# Design review: an antibody Fv against the Cdc25 phosphatase Ibp1

Target sequence: MTSSAYITEYIDHDELARLVRDPSNVPGKDYLVIDVRTDDYAGGHIPHGLNVPAHQFRDFVPYILTNYATVPLFVVHCALSQVRGPKSARILREILADRAPTGPDAVKPQVKVLRGGITQWVQEYRNDAQLIAEFDHELWDGERDY

Starting Fv: VH: QVQLQESGPGLVKPSETLSLTCTVSGFSGSDLLYHWVRQAPGKGLEWLGVIDDDGDTNYNTPFTSRLTISVDTSKNQFSLKLSSVTAADTAVYYCARVNPTVNDHWGQGTLVTVSS VL: EIVLTQSPDFQSVTPKEKVTITCRASQSLFNSAHWYQQKPDQSPKLLIKHASQSLSGIPSRFSGSGSGTDFTLTINSLEAEDAATYYCQQILQAPTTFGQGTKLEIK

Co-folded model of the target and the binder:
Amino acid sequence: MTSSAYITEYIDHDELARLVRDPSNVPGKDYLVIDVRTDDYAGGHIPHGLNVPAHQFRDFVPYILTNYATVPLFVVHCALSQVRGPKSARILREILADRAPTGPDAVKPQVKVLRGGITQWVQEYRNDAQLIAEFDHELWDGERDY
Amino acid sequence: QVQLQESGPGLVKPSETLSLTCTVSGFSGSDLLYHWVRQAPGKGLEWLGVIDDDGDTNYNTPFTSRLTISVDTSKNQFSLKLSSVTAADTAVYYCARVNPTVNDHWGQGTLVTVSS
Amino acid sequence: EIVLTQSPDFQSVTPKEKVTITCRASQSLFNSAHWYQQKPDQSPKLLIKHASQSLSGIPSRFSGSGSGTDFTLTINSLEAEDAATYYCQQILQAPTTFGQGTKLEIK
């Protein structure tokens, strides 16, 4: 087996909500949420994160490493965190592992997947403006079966 | 309305590859997830894996060395290949589509028997 | 992997009774559990989504409850046509595993 055998590391919505609510945690410095949704991005998102479509994610990693070099925690997610989220987190984690820290005080960033994705987040926090930006209740309450 | 239909050979010899196709009709959307689930006779439901419209997959751990799921968006089809089959792979195979805000959709299922 | 354990595995029931089926998860699902009904030679049919959300076209005698690790499907007045196997499924993370099933038979 030549591919990674690593296990996806998760963060639950309640722990991430505590990070986002705490004003001493600065998004983009103490943590960064990366939402890899594509055409399904509309209808609400976790504030102050990045939207990086999953199919562009590998090409975007150099930007993340340059502009967020000292961020200790990356939280990656998609709609359900079952395909696009885990894949993107694995890509980021593999690239970060190739840059393994070497100093005595070096700390490598953690890469975690938001368990349940934005779908679970909306179910829990749809009425909390601190935790959801640009919420569209019609998208989440309607039946859309194409 | 969305409909899913499994197709493929009902009989496969041991050590060969089981190959199935799910055809989706009535579909007009993107960024949906497509699953394969199987059920051995008299047994429960076993989740095999999922694929998205871009062809990215996630497989159940016991199947990672034998299972391939692929998608052909131009034909509205996704497919399953399971290599090196044994009698333990005899099952009804279902395809399903899941949308996080709507009902799921299941095919009717197709029985695949592994026998010489 | 998240393991779902249903109880009971099998139950012989009388029409008009209230029937309760349970599903216990090895870790919190929050509300991310579905319930399915499967009759012989048919595909699974979704009864309850997200632990307790009802669906159009499903008889009102079916209800779901619970959150976290403990979930319950209730049939409030069993009908003969409800003889089937019932599955819970966790939909929180892949692999989106199923419980082992609960078979209901009519006495």

The target is the Cdc25 phosphatase Ibp1 from Dimargaritaceae, possibly a single domain of the protein. All structures here are generated by a model, and the effects on binding are predicted from those interfaces, not measured. Binder residues carry the prefix HC (heavy chain) or LC (light chain), and unprefixed residues belong to the target. Numbering runs sequentially along each chain and follows no antibody scheme.

The site includes a loop bearing L80, Q82 and V83, which the starting Fv meets with HC L33, CDR-H2 and CDR-L3. CDR-H1 faces an acidic loop, T38 to D40. CDR-H3 lies along the target's C-terminal stretch, from W140 to Y146. The light chain also covers D12, H13, R115 and the helix carrying Q120 and Q123. Each round is compared with the baseline, the best design up to that point.

## The interface rim, CDR-H2 and the light-chain polar contacts

Round 1 makes the substitution HC F27M in CDR-H1, and predicted affinity rises. The phenylalanine only grazes Y146, and the methionine has no stable contact, so the benefit is probably indirect. Nearby, HC S30 takes over hydrogen bonding to T38 from HC D31, which loses its bond to the D39 backbone but also escapes that residue's negative charge. HC L33 settles against L80, and LC Q93 against R115. A more flexible side chain may let the loop sit more comfortably. HC M27 enters the baseline.

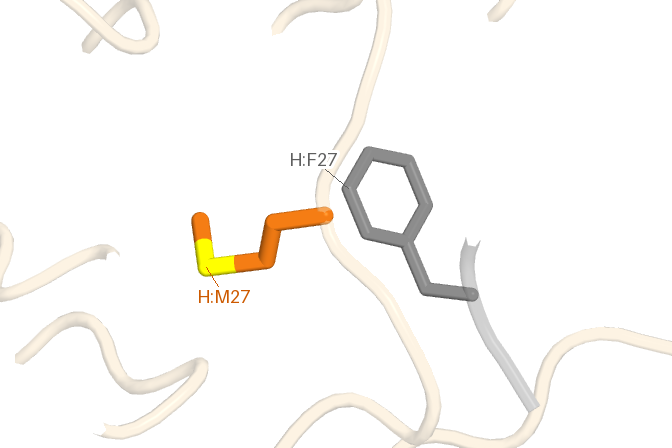
HC F27M, with the old binder overlaid on the new pose, the old side chain gray and the new one orange; target residues, blue in close-ups, are too distant to appear here. Throughout, dashed lines are the polar contacts of just the one model drawn; a bond that most other predictions lack is treated as absent in the text.

Round 2 pairs HC S28I in CDR-H1 with LC Q93E in CDR-L3, and the design underperforms in silico. Neither residue at HC 28 holds a target contact. LC Q93 lies against Y10 and R115 and hydrogen-bonds to the arginine, whereas glutamate forms a salt bridge with R115 and loses the packing. An exposed charge pair may not repay that loss, although the isoleucine could also be responsible.

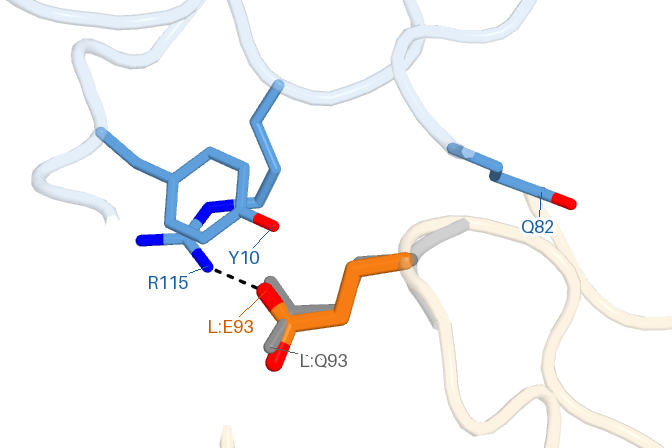
LC Q93E with target residues Y10, Q82 and R115.

Round 3 combines HC D52T in CDR-H2 with LC S32N in CDR-L1 and is predicted to improve binding. Both positions keep their roles, with HC 52 resting on V83 and LC 32 hydrogen-bonding to Q120. Elsewhere, HC V2 gains a backbone-to-backbone bond with Y146, while HC L33 leaves V83 and LC Q93 loses its packing with R115. Threonine plausibly suits a nonpolar valine better than aspartate does, but the substitutions are not tested apart. Both are carried forward.

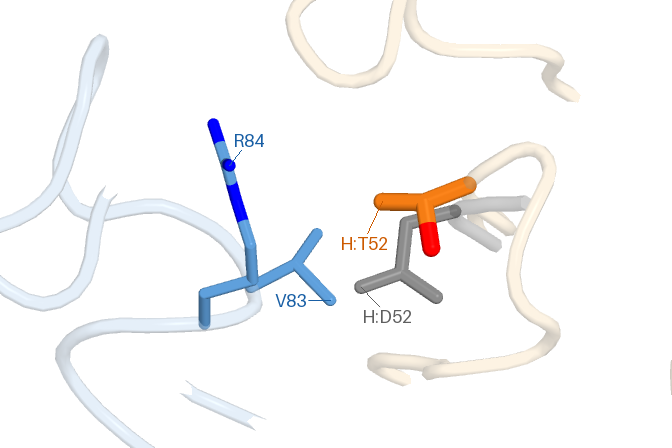
HC D52T with target residues V83 and R84.

## CDR-H1, the acidic loop and the surroundings of Q82

Round 4 tries HC S30G with HC N58S, and predicted affinity falls. In the baseline, HC S30 hydrogen-bonds to T38, D39 and D40, a natural job for a small hydroxyl group. Glycine only brushes this loop. In CDR-H2, HC N58 bonds to the Q82 backbone, which the shorter serine apparently cannot reach. Either loss could explain the result, and the baseline stands.

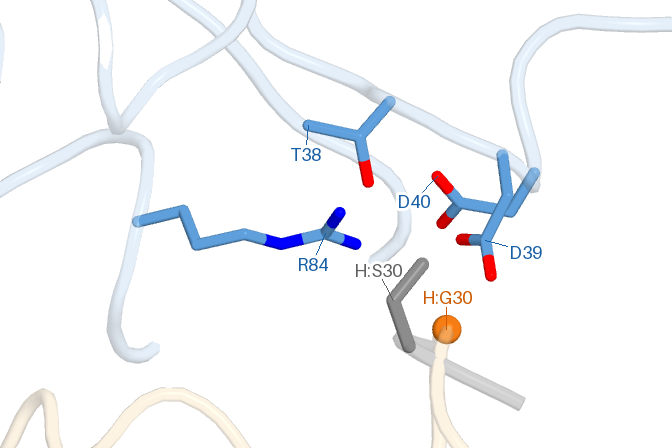
HC S30G with target residues T38, D39, D40 and R84.

Round 5 introduces HC S30L and HC D31G, a pair expected to hurt binding severely. Leucine cannot replace the serine's hydrogen bonds and finds no lasting partner. HC D31 lies against D40, despite their like charges, and forms a salt bridge with R144; glycine gives up both and merely skims Y146. The pose shifts, separating HC L33 from Q82 and HC P100 from L80. These adjacent polar residues may therefore help position the whole heavy chain.

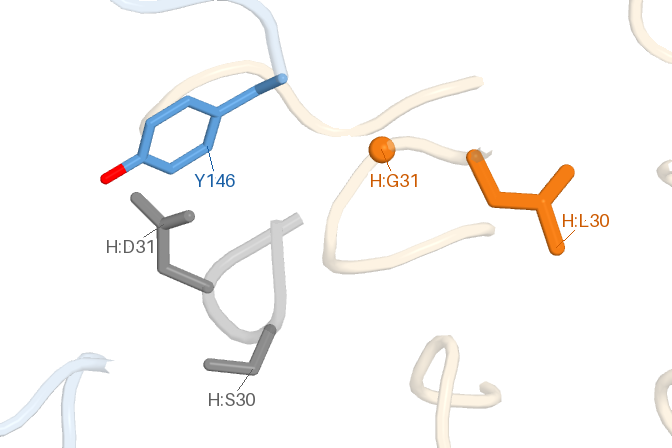
HC S30L and HC D31G with target residue Y146, the old binder overlaid on the new pose.

With HC S30Q and HC L32Y, the round 6 design is less likely to bind, by the model. Glutamine is polar, yet it keeps none of the serine's bonds, which suggests that length matters as well as polarity. At HC 32, a glancing contact with R144 becomes an equally faint one with Y146. HC D31 also loses its R144 salt bridge and comes near the negative charge of D39.

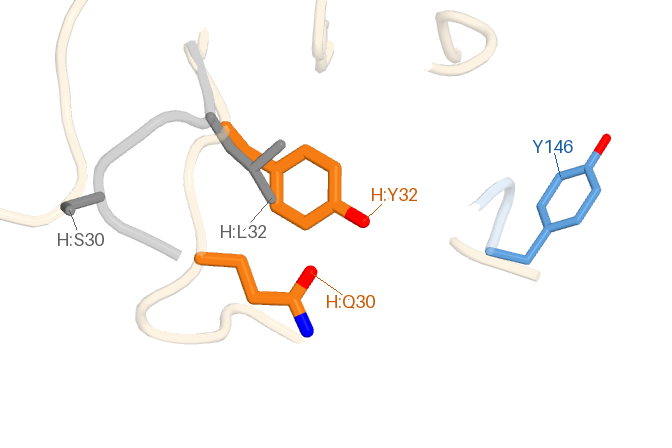
HC S30Q and HC L32Y with target residue Y146, the old binder overlaid on the new pose.

Round 7 combines HC L32Y, HC H105Y and LC A94H, and it underperforms badly in silico. In the baseline, HC L32 lightly touches R144, HC H105 in CDR-H3 hydrogen-bonds to D145, and LC A94 in CDR-L3 sits against Q82. All three replacements are bulkier, so crowding is conceivable. However, the model cannot place this variant reliably, leaving no trustworthy new contacts to explain the result.

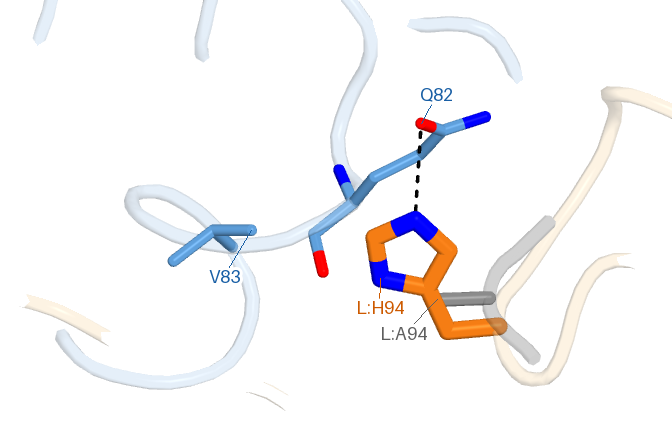
LC A94H with target residues Q82 and V83.

Round 8 brings together HC D31Y, the framework substitution LC K49H, and LC A94S. Predicted affinity falls steeply. The tyrosine stays against D40 and removes the charge repulsion, but it forfeits the R144 salt bridge. LC S94 adds hydrogen bonds to the side chain and backbone of Q82, while LC 49 has no stable contact in either form. HC N103 also loses its hold on D145, and HC V2 its bond to Y146. A looser grip on the target's tail may outweigh the new bonds.

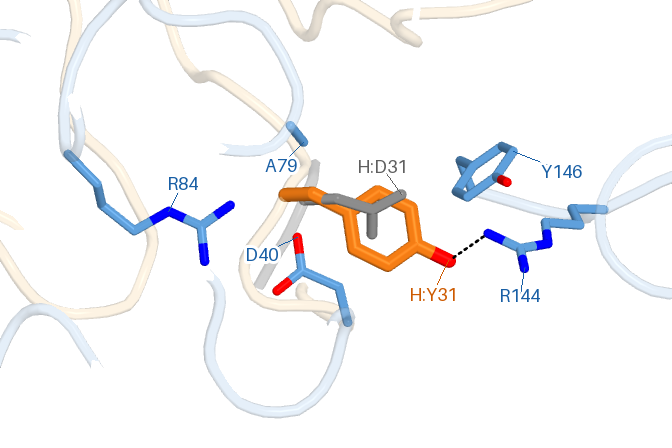
HC D31Y with target residues D40, A79, R84, R144 and Y146.

Round 9, comprising HC D31R, HC L33H and LC L92Q, is predicted to impair binding greatly. Arginine might seem a good match for the acidic loop, but it reaches to W140 and pairs with E143 instead. Histidine at HC 33 only skirts L80 and V83, where leucine fits against L80 and Q82. LC Q92 keeps the leucine's contact with R115. Bonds from HC S30 to T38 and from HC N103 to D145 disappear, so the cost may be spread over several positions.

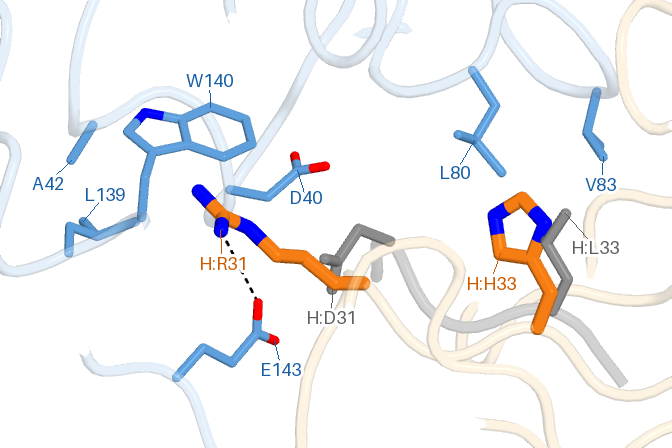
HC D31R and HC L33H with target residues including D40, L80, V83, W140 and E143.

Round 10 tests HC S30L alone, and it underperforms in silico. The leucine leans on Y146, abandoning the serine's bonds to the acidic loop, and HC D31 switches its salt bridge from R144 to R84. Nonpolar contact seems a poor trade for the hydroxyl here. The milder decline than in round 5 implies that HC D31G adds a penalty of its own there. The round 3 design remains the baseline.

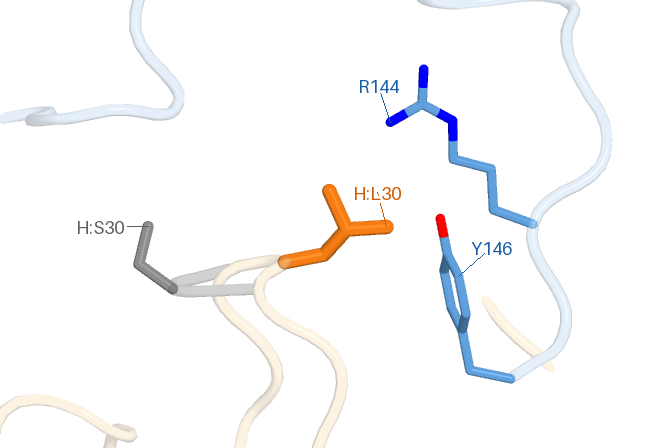
HC S30L with target residues R144 and Y146, the old binder overlaid on the new pose.

## CDR-H3 and the target's C-terminal stretch

Round 11 makes HC P100F, HC T101R and LC A94P, and the design outperforms the baseline in silico. Beforehand, HC P100 rests on L80 and HC T101 on T119. Now HC F100 nestles among L139, W140 and Y146 while its backbone bonds to T119. HC R101 lies along W140 and Y146 and hydrogen-bonds to the backbones of L139, W140, G142 and R144. The chemistry is well matched: a phenyl ring suits a hydrophobic cluster, and arginine can donate bonds to the carbonyls left free where a helix ends.

LC P94 keeps the alanine's contact with Q82. HC R97 and HC N99 gain bonds to the Y146 backbone, HC D31 trades R144 for R84, and HC S30 lets go of D39. The contacts point toward CDR-H3 as the source of the gain, but no substitution is isolated. All three join the baseline.

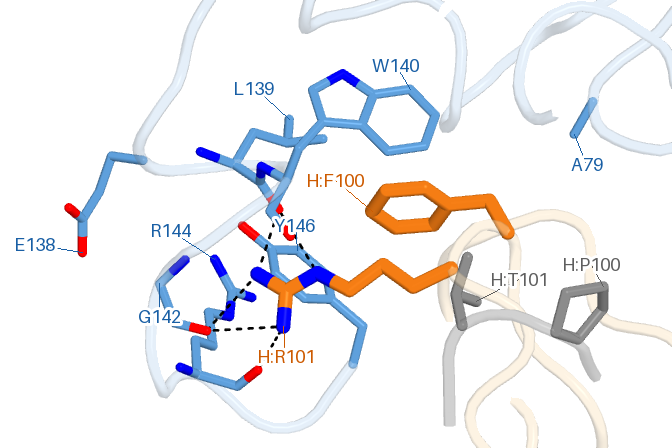
HC P100F and HC T101R with target residues including L139, W140, G142, R144 and Y146.

Round 12 makes HC F100Y, which is expected to hurt binding. Tyrosine retains the backbone bond to T119 and the contact with W140, and it adds a bond to the L139 backbone. It no longer lies snugly against L139 or Y146, however. Accommodating the hydroxyl seems to cost more in nonpolar contact than the new bond returns, so phenylalanine stays.

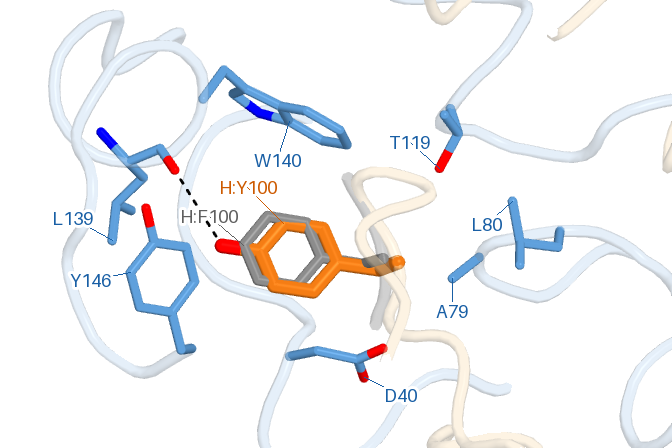
HC F100Y with target residues including T119, L139, W140 and Y146.

Round 13 tries HC N99D, and predicted affinity is essentially unchanged. Aspartate loses the asparagine's bond to the Y146 backbone, perhaps because it lacks a donor group, and HC R101 loses its bond to L139. In apparent compensation, HC R97 forms a salt bridge with D145, the HC V2 backbone bonds to that same residue, and HC S30 regains D39. The baseline keeps asparagine.

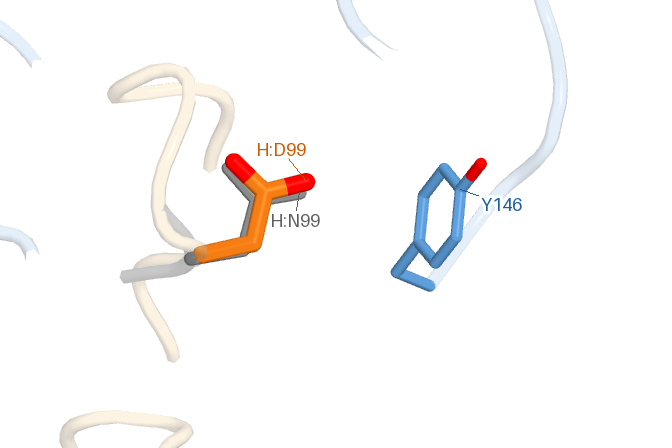
HC N99D with target residue Y146.

Round 14 combines HC R97K, HC R101K and LC I91V, giving a design far less likely to bind, by the model. HC K97 loses the arginine's bond to Y146. HC K101 still lies along W140 and Y146 and bonds to the L139 and G142 backbones, but not to those of W140 and R144. LC V91 replaces packing against Q82 with a backbone bond, while its neighbor LC L92 loses backbone bonds to Q82 and G116. Charge alone probably cannot stand in for arginine's broad array of donors, though the light-chain change may share the blame.

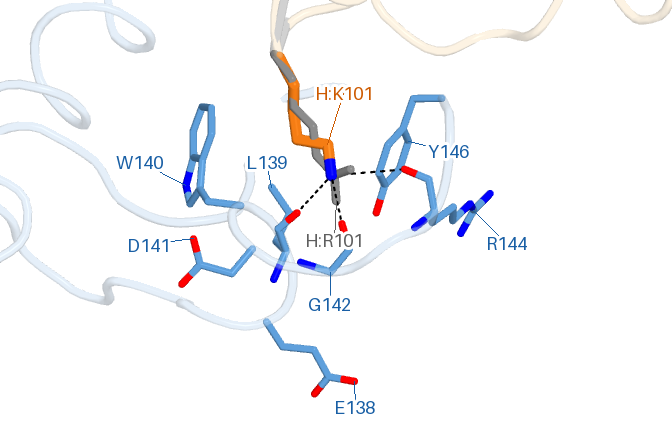
HC R101K with target residues including L139, W140, G142, R144 and Y146.

## CDR-L1 and the heavy chain's flanking contacts

In round 15, HC D31N, HC H105N and LC F30T together are predicted to impair binding. HC N31 touches D40 and Y146 without charge repulsion, but has no salt bridge to R84. HC N105 drops the histidine's bond to D145. In CDR-L1, LC F30 spreads across D12, H13 and Q120, whereas threonine scarcely reaches H13 and Q120. CDR-H3 also loosens around Y146, although HC R97 gains a salt bridge with D145. Any of these losses could contribute.

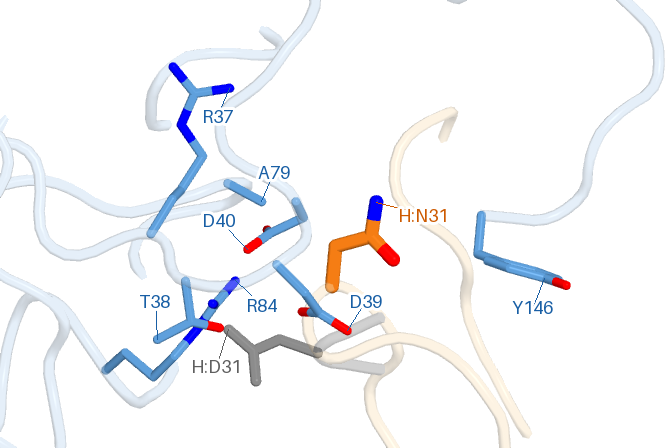
HC D31N with target residues including D39, D40, R84 and Y146.

Round 16 makes LC F30L alone, and predicted affinity falls. Leucine keeps the contact with Q120 but misses D12 and H13, and the backbone bond between LC L92 and G116 is lost. A new contact between HC V102 and L80 does not make up the difference. This position appears to need the reach and flat face of the ring as well as its hydrophobicity.

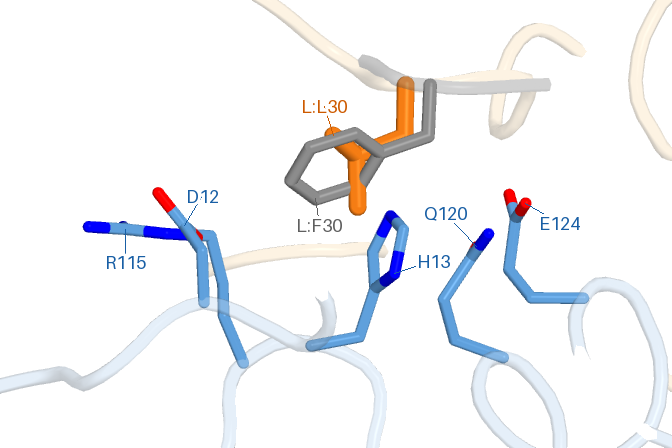
LC F30L with target residues D12, H13, R115, Q120 and E124.

## The whole interface

The best design is that of round 11. It carries HC F27M, HC D52T, HC P100F, HC T101R, LC S32N and LC A94P. It far outperforms the starting Fv in silico, and its interface is modelled with confidence.

Final Fv: VH: QVQLQESGPGLVKPSETLSLTCTVSGMSGSDLLYHWVRQAPGKGLEWLGVITDDGDTNYNTPFTSRLTISVDTSKNQFSLKLSSVTAADTAVYYCARVNFRVNDHWGQGTLVTVSS VL: EIVLTQSPDFQSVTPKEKVTITCRASQSLFNNAHWYQQKPDQSPKLLIKHASQSLSGIPSRFSGSGSGTDFTLTINSLEAEDAATYYCQQILQPPTTFGQGTKLEIK

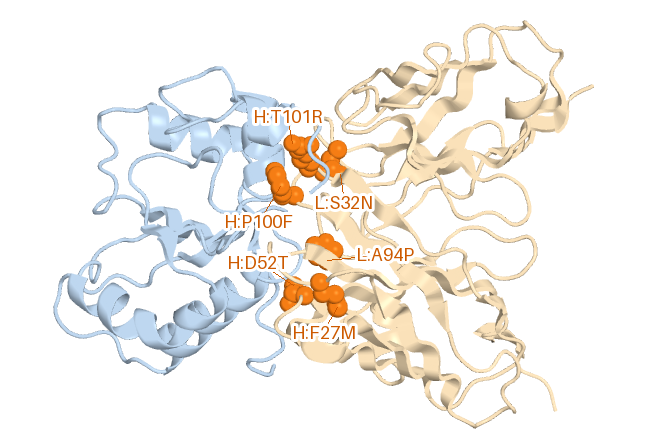
The final complex, with the target pale blue, the binder pale orange and the side chains that differ from the start as orange spheres.

The predictions favor a binder that holds the target's C-terminal stretch with phenylalanine at HC 100 and arginine at HC 101, supported by hydrogen bonds from HC R97 and HC H105. HC 99 tolerates either asparagine or aspartate. Around L80, Q82 and V83, the favored design presents nonpolar or small neutral side chains at HC 33, HC 50, HC 52, LC 91 and LC 94, with HC N58 reaching the Q82 backbone and HC D56 pairing with K87. On the light chain, it places an aromatic ring at LC 30, amides toward Q120 and Q123, and LC L92 and LC Q93 against R115.

Beside the acidic loop, the predictions favor keeping serine at HC 30 and aspartate at HC 31. The evidence has limits: the serine is tested only before CDR-H3 changes and is not among the final design's steady contacts, and the aspartate is never replaced alone. The model disfavors longer side chains at HC 30, a ring hydroxyl at HC 100 and smaller residues at LC 30, and probably also lysine in place of the CDR-H3 arginines. Across this site, a new hydrogen bond or salt bridge is not expected to help simply because it forms, especially when it displaces existing packing.